Q: The target is a macro domain-containing protein from Silvanigrellales.

Target sequence: MLFQIVENIFDLYPEAVAHPVNSIGLSHDLLSKKIKRIWPDYYRDYARACLRKHLEPYRCYHYQINALFGTNHIMTMTIRNNWQEKLKQESMRETIQSFIQQCHEQKITTVAIPIIESVPQKWLESEIENEAKKYYHNTLNTVYLFNNC

Starting minibinder sequence: SNPPDPEDEEDAGVKVTKESLDLIVKGFDLLQEIVNAFDATGDVSEATAEFREFIDKSVAAGGLSERDDRVLEERLQEFLAFLAASQ

Co-folded model of the target and the binder:
């Protein structure tokens, strides 16, 4: 599996973009603001899902973008229960398991994941690779890592 | 292409439009402002009043389903309780 650090994923139009969130959905991060601007239909569904409590913590949810070119998938990753929760390694591992399952079900080959401050990059790469190996027909072969500052 | 909300039966007869979803997004953003005010100063009174004014306008205009209006009020009460417990 290829892991590559990239500067700006919004010029690359990756096949899939991961959106790390908390289950309540209250966050002030720059990635969520960019996603709201670029994919407003996704953000509308996401906000309603948060308000209706449809997002379980430590899971991944898939949103289909019906575009002929560019990004076709947003992968909502509920890495925290709320905005005050410190990120836990066990919770992140559970979220990665759900994320890889969704990538497999949707036949995703390439995904961009934001660098998460409290998640060591080598640990993340190892967890993704180990989980993907559990799937006989794993399609995920490229992960872009990007800094959302 | 998201699956229908299994609770859509209560929303029967109310169209889900971009305009109604934009009202939900605005309500969500105003809840975020309550959290921001708490984190900055601990005083949520002004942001809470703004959110209540928003709910009152939504109810008066009928722009959201009755359930979505109720859910917005429930989230306000839950957030205020959560913030009070965090002090």
């Amino acid at each position: 599996m290829l892991f590559q650090i990239v500067e700006n994923i919004f010029d690359l139009y990756p096949e899939a973009v991961a959106h790390p969130v908390n289950s309540i959905g209250l966050s002030h991060d720059l990635l969520s603001k960019k996603i709201k601007r670029i994919w407003p239909d996704y953000y509308r569904d996401y906000a309603r899902a948060c308000l209706r409590k449809h997002l379980e913590p430590y899971r991944c949810y898939h949103y289909q973008i019906n575009a002929l070119f560019g990004t076709n998938h947003i992968m909502t990753m509920t890495i925290r229960n709320n905005w005050q929760e410190k990120l836990k390694q066990e919770s992140m591992r559970e979220t990665i398991q759900s994320f890889i399952q969704q990538c497999h079900e949707q036949k995703i080959t390439t995904v961009a994941i934001p660098i998460i401050e409290s998640v060591p990059q080598k640990w993340l790469e190892s967890e993704i690779e180990n989980e993907a190996k559990k799937y006989y027909h794993n399609t995920l072969n490229t992960v872009y890592l990007f800094n959302n500052c | 292409s998201n699956p229908p909300d299994p609770e859509d039966e209560e929303d029967a007869g109310v169209k889900v439009t971009k305009e109604s979803l934009d009202l939900i997004v605005k309500g969500f953003d105003l809840l975020q402002e309550i959290v921001n005010a708490f984190d900055a100063t601990g005083d949520v009174s002004e942001a809470t009043a703004e959110f209540r004014e928003f709910i009152d306008k939504s109810v008066a205009a009928g722009g959201l389903s009755e359930r979505d209006d109720r859910v917005l009020e429930e989230r306000l009460q839950e957030f205020l309780a959560f913030l009070a417990a965090s002090q």

A: All structures and outcomes here are computed predictions, untested by experiment.

Q: What does Asp5His do in the binder's opening loop?

A: Predicted affinity is about the same. Asp5 only grazes the target's Arg52 and His54, whereas histidine rests against His54 and hydrogen-bonds to it. Binder Phe28 loses touch with target Leu26, perhaps offsetting that gain. The starting design remains the template, the best so far, on which mutants are built.

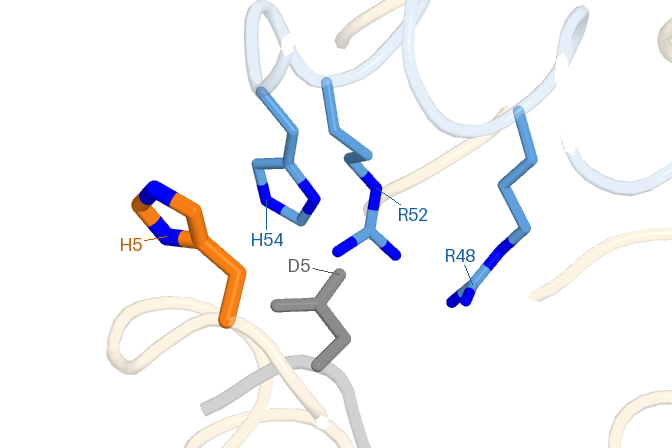
Asp5His, with the old side chain in gray, the new one in orange, and target Arg48, Arg52 and His54 in blue. Here and below, any dashes link polar atoms that lie close in one sampled model; the text counts only contacts that most of the models share.

Q: And Pro4Phe, next door?

A: This mutant comes out ahead in the prediction and becomes the template. Proline has no lasting contact, but phenylalanine nestles among target Tyr42, Asp45, Tyr46, Ala49, Leu55, Tyr61, His62, Tyr63 and Thr76. Binder Pro3 also settles against target His54, Leu55 and Tyr61. Burying a ring in this tyrosine-rich pocket probably anchors the loop.

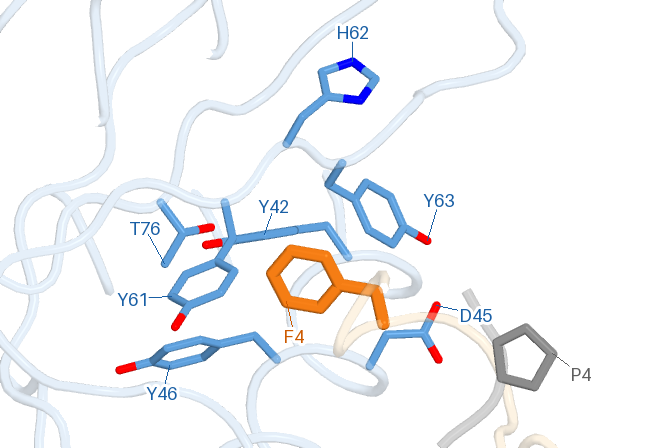
Pro4Phe, with the old binder overlaid on the new pose, among target residues including Tyr42, Tyr46, Tyr61 and Tyr63.

Q: What about Arg75Phe, in the binder's fourth helix?

A: Predicted affinity decreases, so arginine stays. It lies against target Leu51 and Lys53, despite sharing the lysine's charge, and hydrogen-bonds to the Leu51 backbone. Phenylalanine meets target Ile24, Leu26 and Leu51 but cannot make that bond. On this template, the added nonpolar contact seems a poor trade.

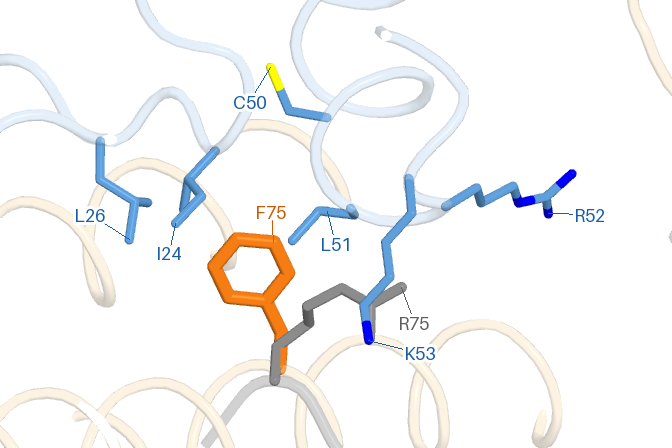
Arg75Phe beside target Ile24, Leu26, Leu51 and Lys53.

Q: How does Leu21Val fare in the second helix?

A: It is predicted to be harmless, and the template is unchanged. Leucine leans on target Arg44 and Arg48, while the shorter valine has no steady partner, suggesting that this packing is dispensable here.

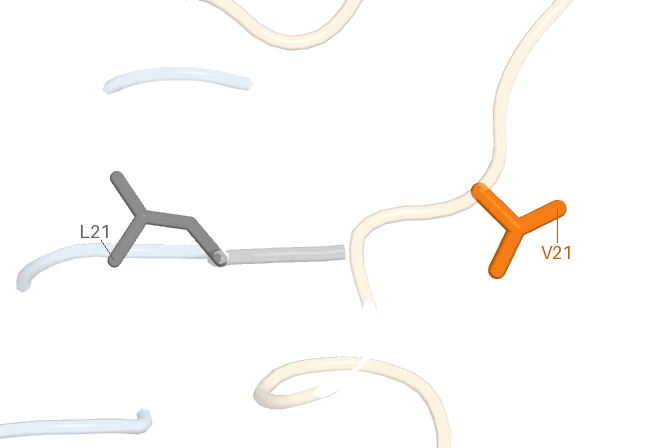
Leu21Val, with the old binder overlaid on the new pose and no target residue near enough to draw.

Q: What if Asp68Ala and Arg75Met come together in the fourth helix?

A: The mutant is expected to be a much weaker binder and is dropped. Alanine gives up Asp68's salt bridge to target Arg52 and its contact with Leu51. Methionine touches target Leu26 and Leu51 but lacks arginine's bond to the backbone. Either edit, or both, could be responsible.

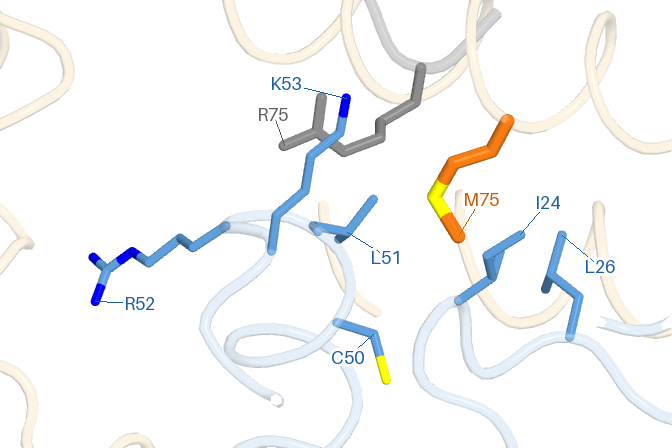
Arg75Met beside target Ile24, Leu26, Leu51 and Lys53.

Q: What does Lys18Glu do in the second helix?

A: The predicted effect is neutral, so lysine stays. Glutamate turns a like-charge encounter with target Arg44 into a salt bridge, which looks favorable. However, binder Ile24 loses contact with target Ala47 and Leu51, possibly cancelling the benefit.

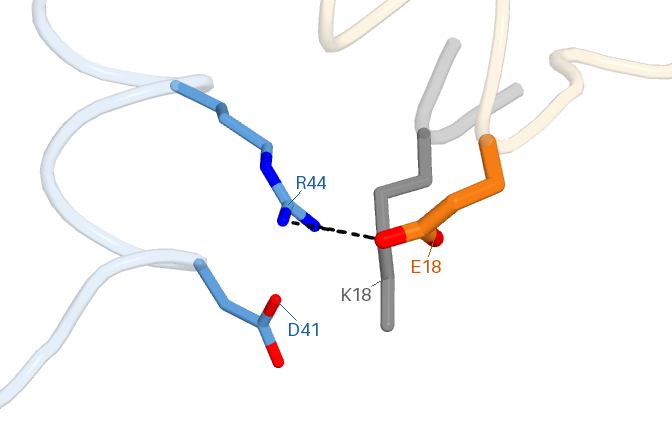
Lys18Glu with target Asp41 and Arg44.

Q: And Asn2Thr in the opening loop, paired with Asp68Glu?

A: The pair comes out far behind in the prediction and is set aside. Asn2 only brushes target His62, and threonine finds no regular partner. Glu68 keeps the negative charge yet loses the contacts with target Arg52 and Leu51. Aspartate's shorter reach may suit this spot, although neither edit is tested alone.

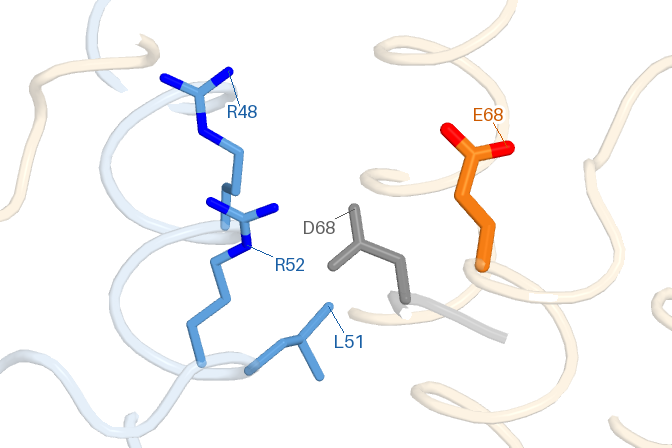
Asp68Glu with target Arg48, Leu51 and Arg52.

Q: What happens when Arg75Asp reverses that position's charge?

A: Predicted affinity decreases sharply, and the template stands. Aspartate forms a salt bridge with target Lys53 and still touches Leu51, but the backbone hydrogen bond goes. Binder Leu21 and Ile24 also lose some packing. The new charge pair apparently cannot make up for the altered fit.

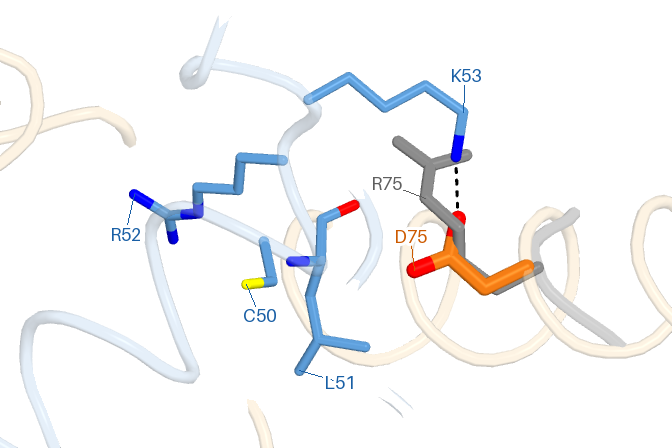
Arg75Asp beside target Cys50, Leu51, Arg52 and Lys53.

Q: And Glu78Lys, a turn further along the helix?

A: The predicted effect is strongly negative, so glutamate stays. Its salt bridge with target Lys53 gives way to neighboring positive charges, and binder Arg75 loses its hold on target Leu51. Repulsion probably unsettles this patch.

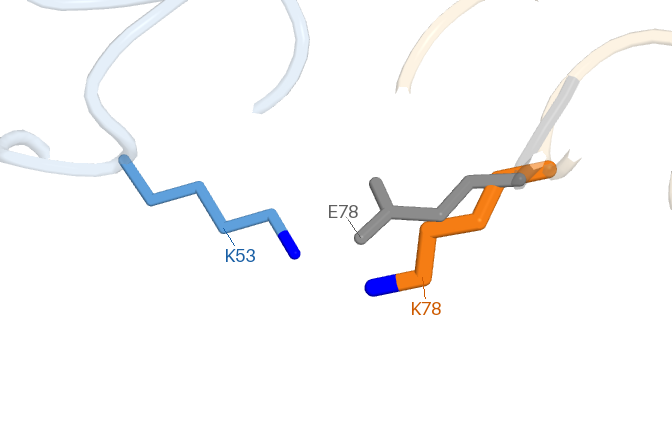
Glu78Lys with target Lys53.

Q: What about Arg67Met, earlier in the same helix?

A: It comes out level in the prediction and is not kept. Arginine lies against target Arg52, which methionine hardly reaches. Relief from like-charge repulsion may be balanced by the lost packing.

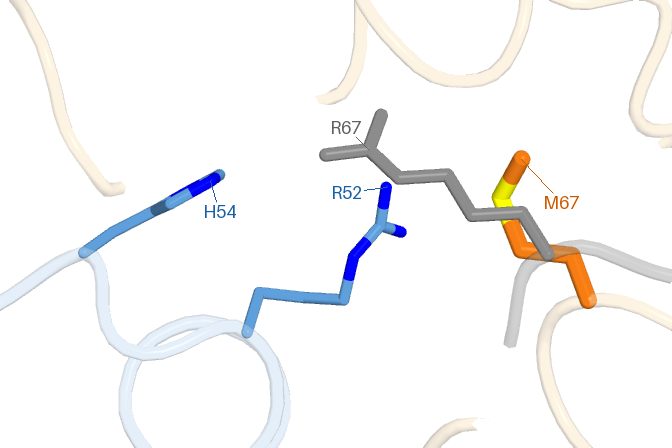
Arg67Met with target Arg52 and His54.

Q: How does Phe82Ile fare, toward that helix's far end?

A: Predicted affinity hardly moves, and the template keeps phenylalanine. The ring spans target Asn82, Trp83 and Gln84, while isoleucine touches only Trp83. A smaller hydrophobic side chain appears sufficient.

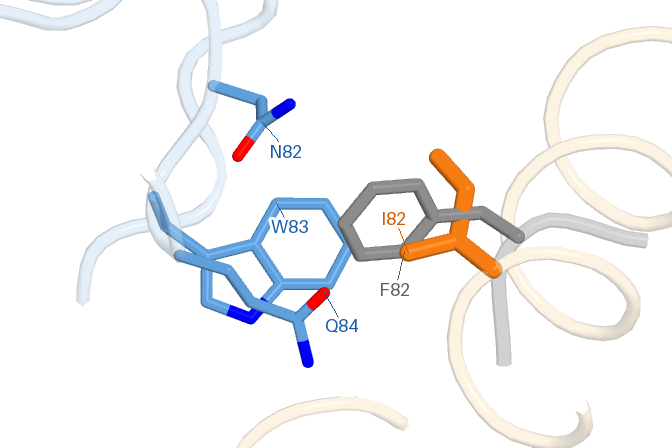
Phe82Ile with target Asn82, Trp83 and Gln84.

Q: And Leu72Phe, also in the fourth helix?

A: This edit is predicted to be helpful and joins the template. Both side chains rest on target Leu51, so the differences lie nearby. Binder Leu31 gains contact with target Leu26, binder Val71 reaches target Lys53, and binder Glu74 forms a salt bridge to that lysine. The larger ring may adjust how the helices sit. Binder Arg75 loses its backbone bond to target Leu51, so that bond is evidently not essential.

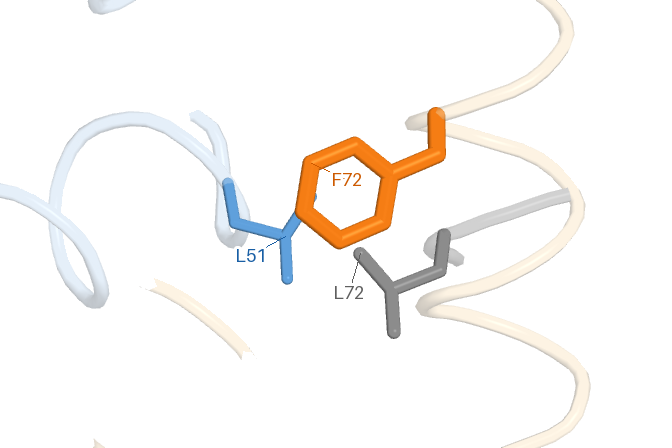
Leu72Phe with target Leu51.

Q: Back in the opening loop, what does Asp5Lys do?

A: The predicted effect is negligible, so aspartate stays. In this template its backbone hydrogen-bonds to target Arg48, which lysine merely skims. With histidine also tolerated, this position seems undemanding.

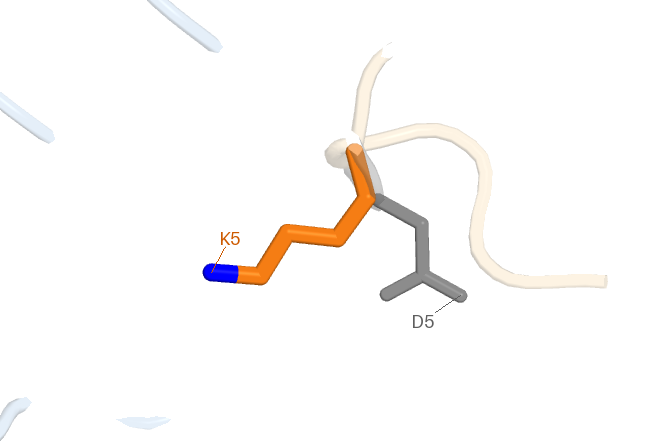
Asp5Lys, with no target residue near enough to draw.

Q: What comes of combining Leu21Lys, Val71Asp and Phe82Ile?

A: Predicted affinity increases, and all three enter the template. Lys21 preserves leucine's packing against target Arg44 and Arg48 and adds a salt bridge to Asp45. In the fourth helix, Asp71 still touches target Leu51 but trades valine's Lys53 contact for a salt bridge to Arg52. Ile82 meets target Ile24, Asn82, Trp83 and Gln84, where phenylalanine in the preceding template reaches only Gln84. Charge pairing and broader packing could both contribute, and no single edit can take the credit.

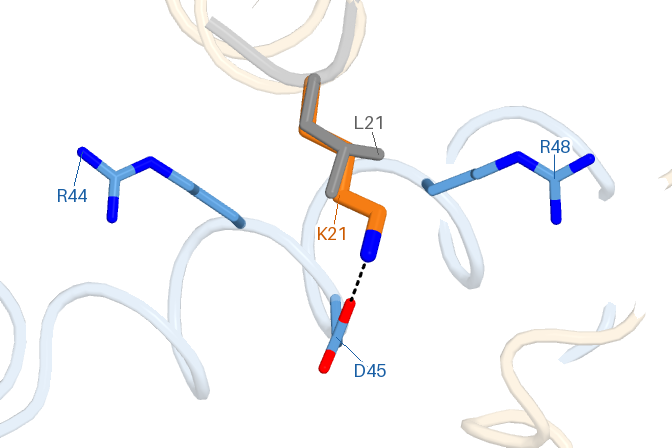
Leu21Lys with target Arg44, Asp45 and Arg48.

Q: What about Gln32Glu in the second helix, together with Arg75Leu?

A: The mutant is expected to bind about equally well, leaving the template as it is. Glu32 keeps glutamine's contact with target His28, adds a hydrogen bond to it and reaches Leu26. Leu75 exchanges arginine's contacts with target Leu51 and Lys53 for one with target Ile24. Glutamate may be compensating for a loss, or arginine may matter less on this template.

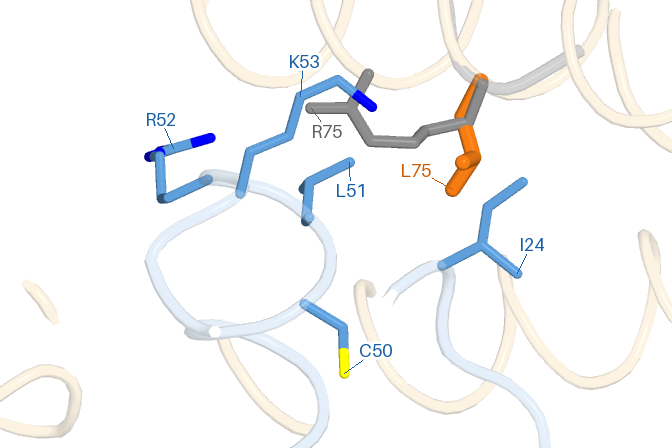
Arg75Leu beside target Ile24, Leu51 and Lys53.

Q: And Glu9Asp in the first helix, with Lys21Leu?

A: The predicted effect is positive, making this mutant the template. Asp9 bridges to target Arg48 and Arg52 just as glutamate does. The restored Leu21 still lies against target Arg44 and Arg48 but gives up the bridge to Asp45. Those contacts do not explain the gain. It may come from new hydrogen bonds nearby, which link binder Asp8 and the Pro3 backbone to target His54, and the binder's Asp5 backbone to target Arg48. The two edits' contributions cannot be separated.

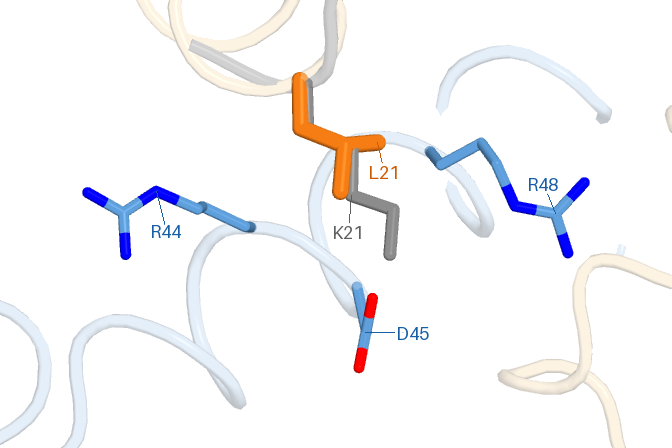
Lys21Leu with target Arg44, Asp45 and Arg48.

Q: What does Ser86Leu do at the tip of the fourth helix?

A: Predicted affinity is essentially unchanged, so serine stays. Leucine makes fuller contact with target Gln84, which serine only grazes, but a greasy side chain probably gains little against this polar partner.

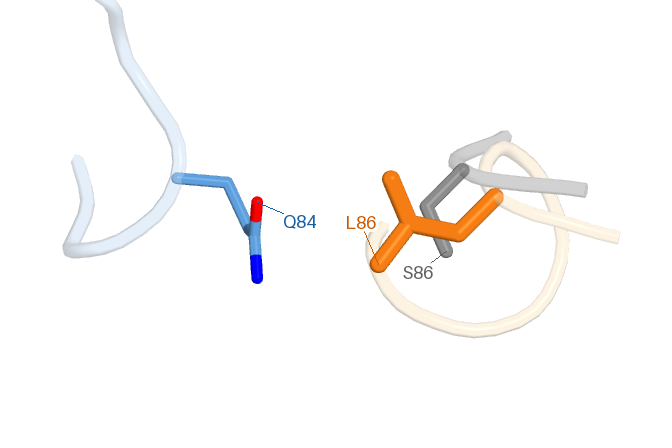
Ser86Leu with target Gln84.

Q: Which design is best overall?

A: The current template, which comes out far ahead of the start in the prediction. It carries Pro4Phe, Glu9Asp, Val71Asp, Leu72Phe and Phe82Ile.

Its sequence: SNPFDPEDDEDAGVKVTKESLDLIVKGFDLLQEIVNAFDATGDVSEATAEFREFIDKSVAAGGLSERDDRDFEERLQEFLAILAASQ

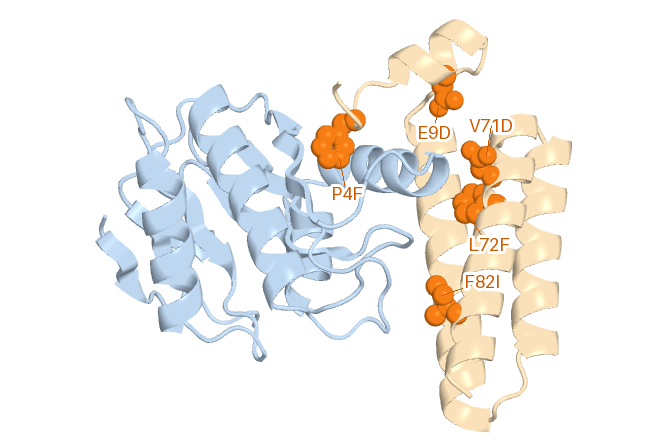
The whole final complex, with the target in pale blue, the binder in pale orange, and side chains that differ from the start as orange spheres.

Q: So what does this target want from a binder?

A: The predictions favor phenylalanine at binder position 4, filling the target's tyrosine-rich pocket, and at 72, against target Leu51. Each is helpful as a lone edit. Binder Ile24 and Phe28 add hydrophobic cover around that leucine, while binder Val35, Phe79, Ile82 and Leu83 gather around target Trp83, though of these only position 82 is varied.

They also favor acidic side chains facing the target's basic stretch. Binder Asp22 pairs with target Arg44, binder Asp8 and Asp9 with target Arg48, binder Asp9, Asp68 and Asp71 with target Arg52, and binder Glu78 with target Lys53. Arginine is the safest choice at binder position 75, while positions 5, 18, 21, 67 and 86 tolerate the alternatives tried.

The predictions argue against lysine at 78, phenylalanine or aspartate at 75 and, on the evidence of paired edits only, replacing Asp68. An extra salt bridge is no guarantee of a predicted gain, especially when the surrounding packing is lost.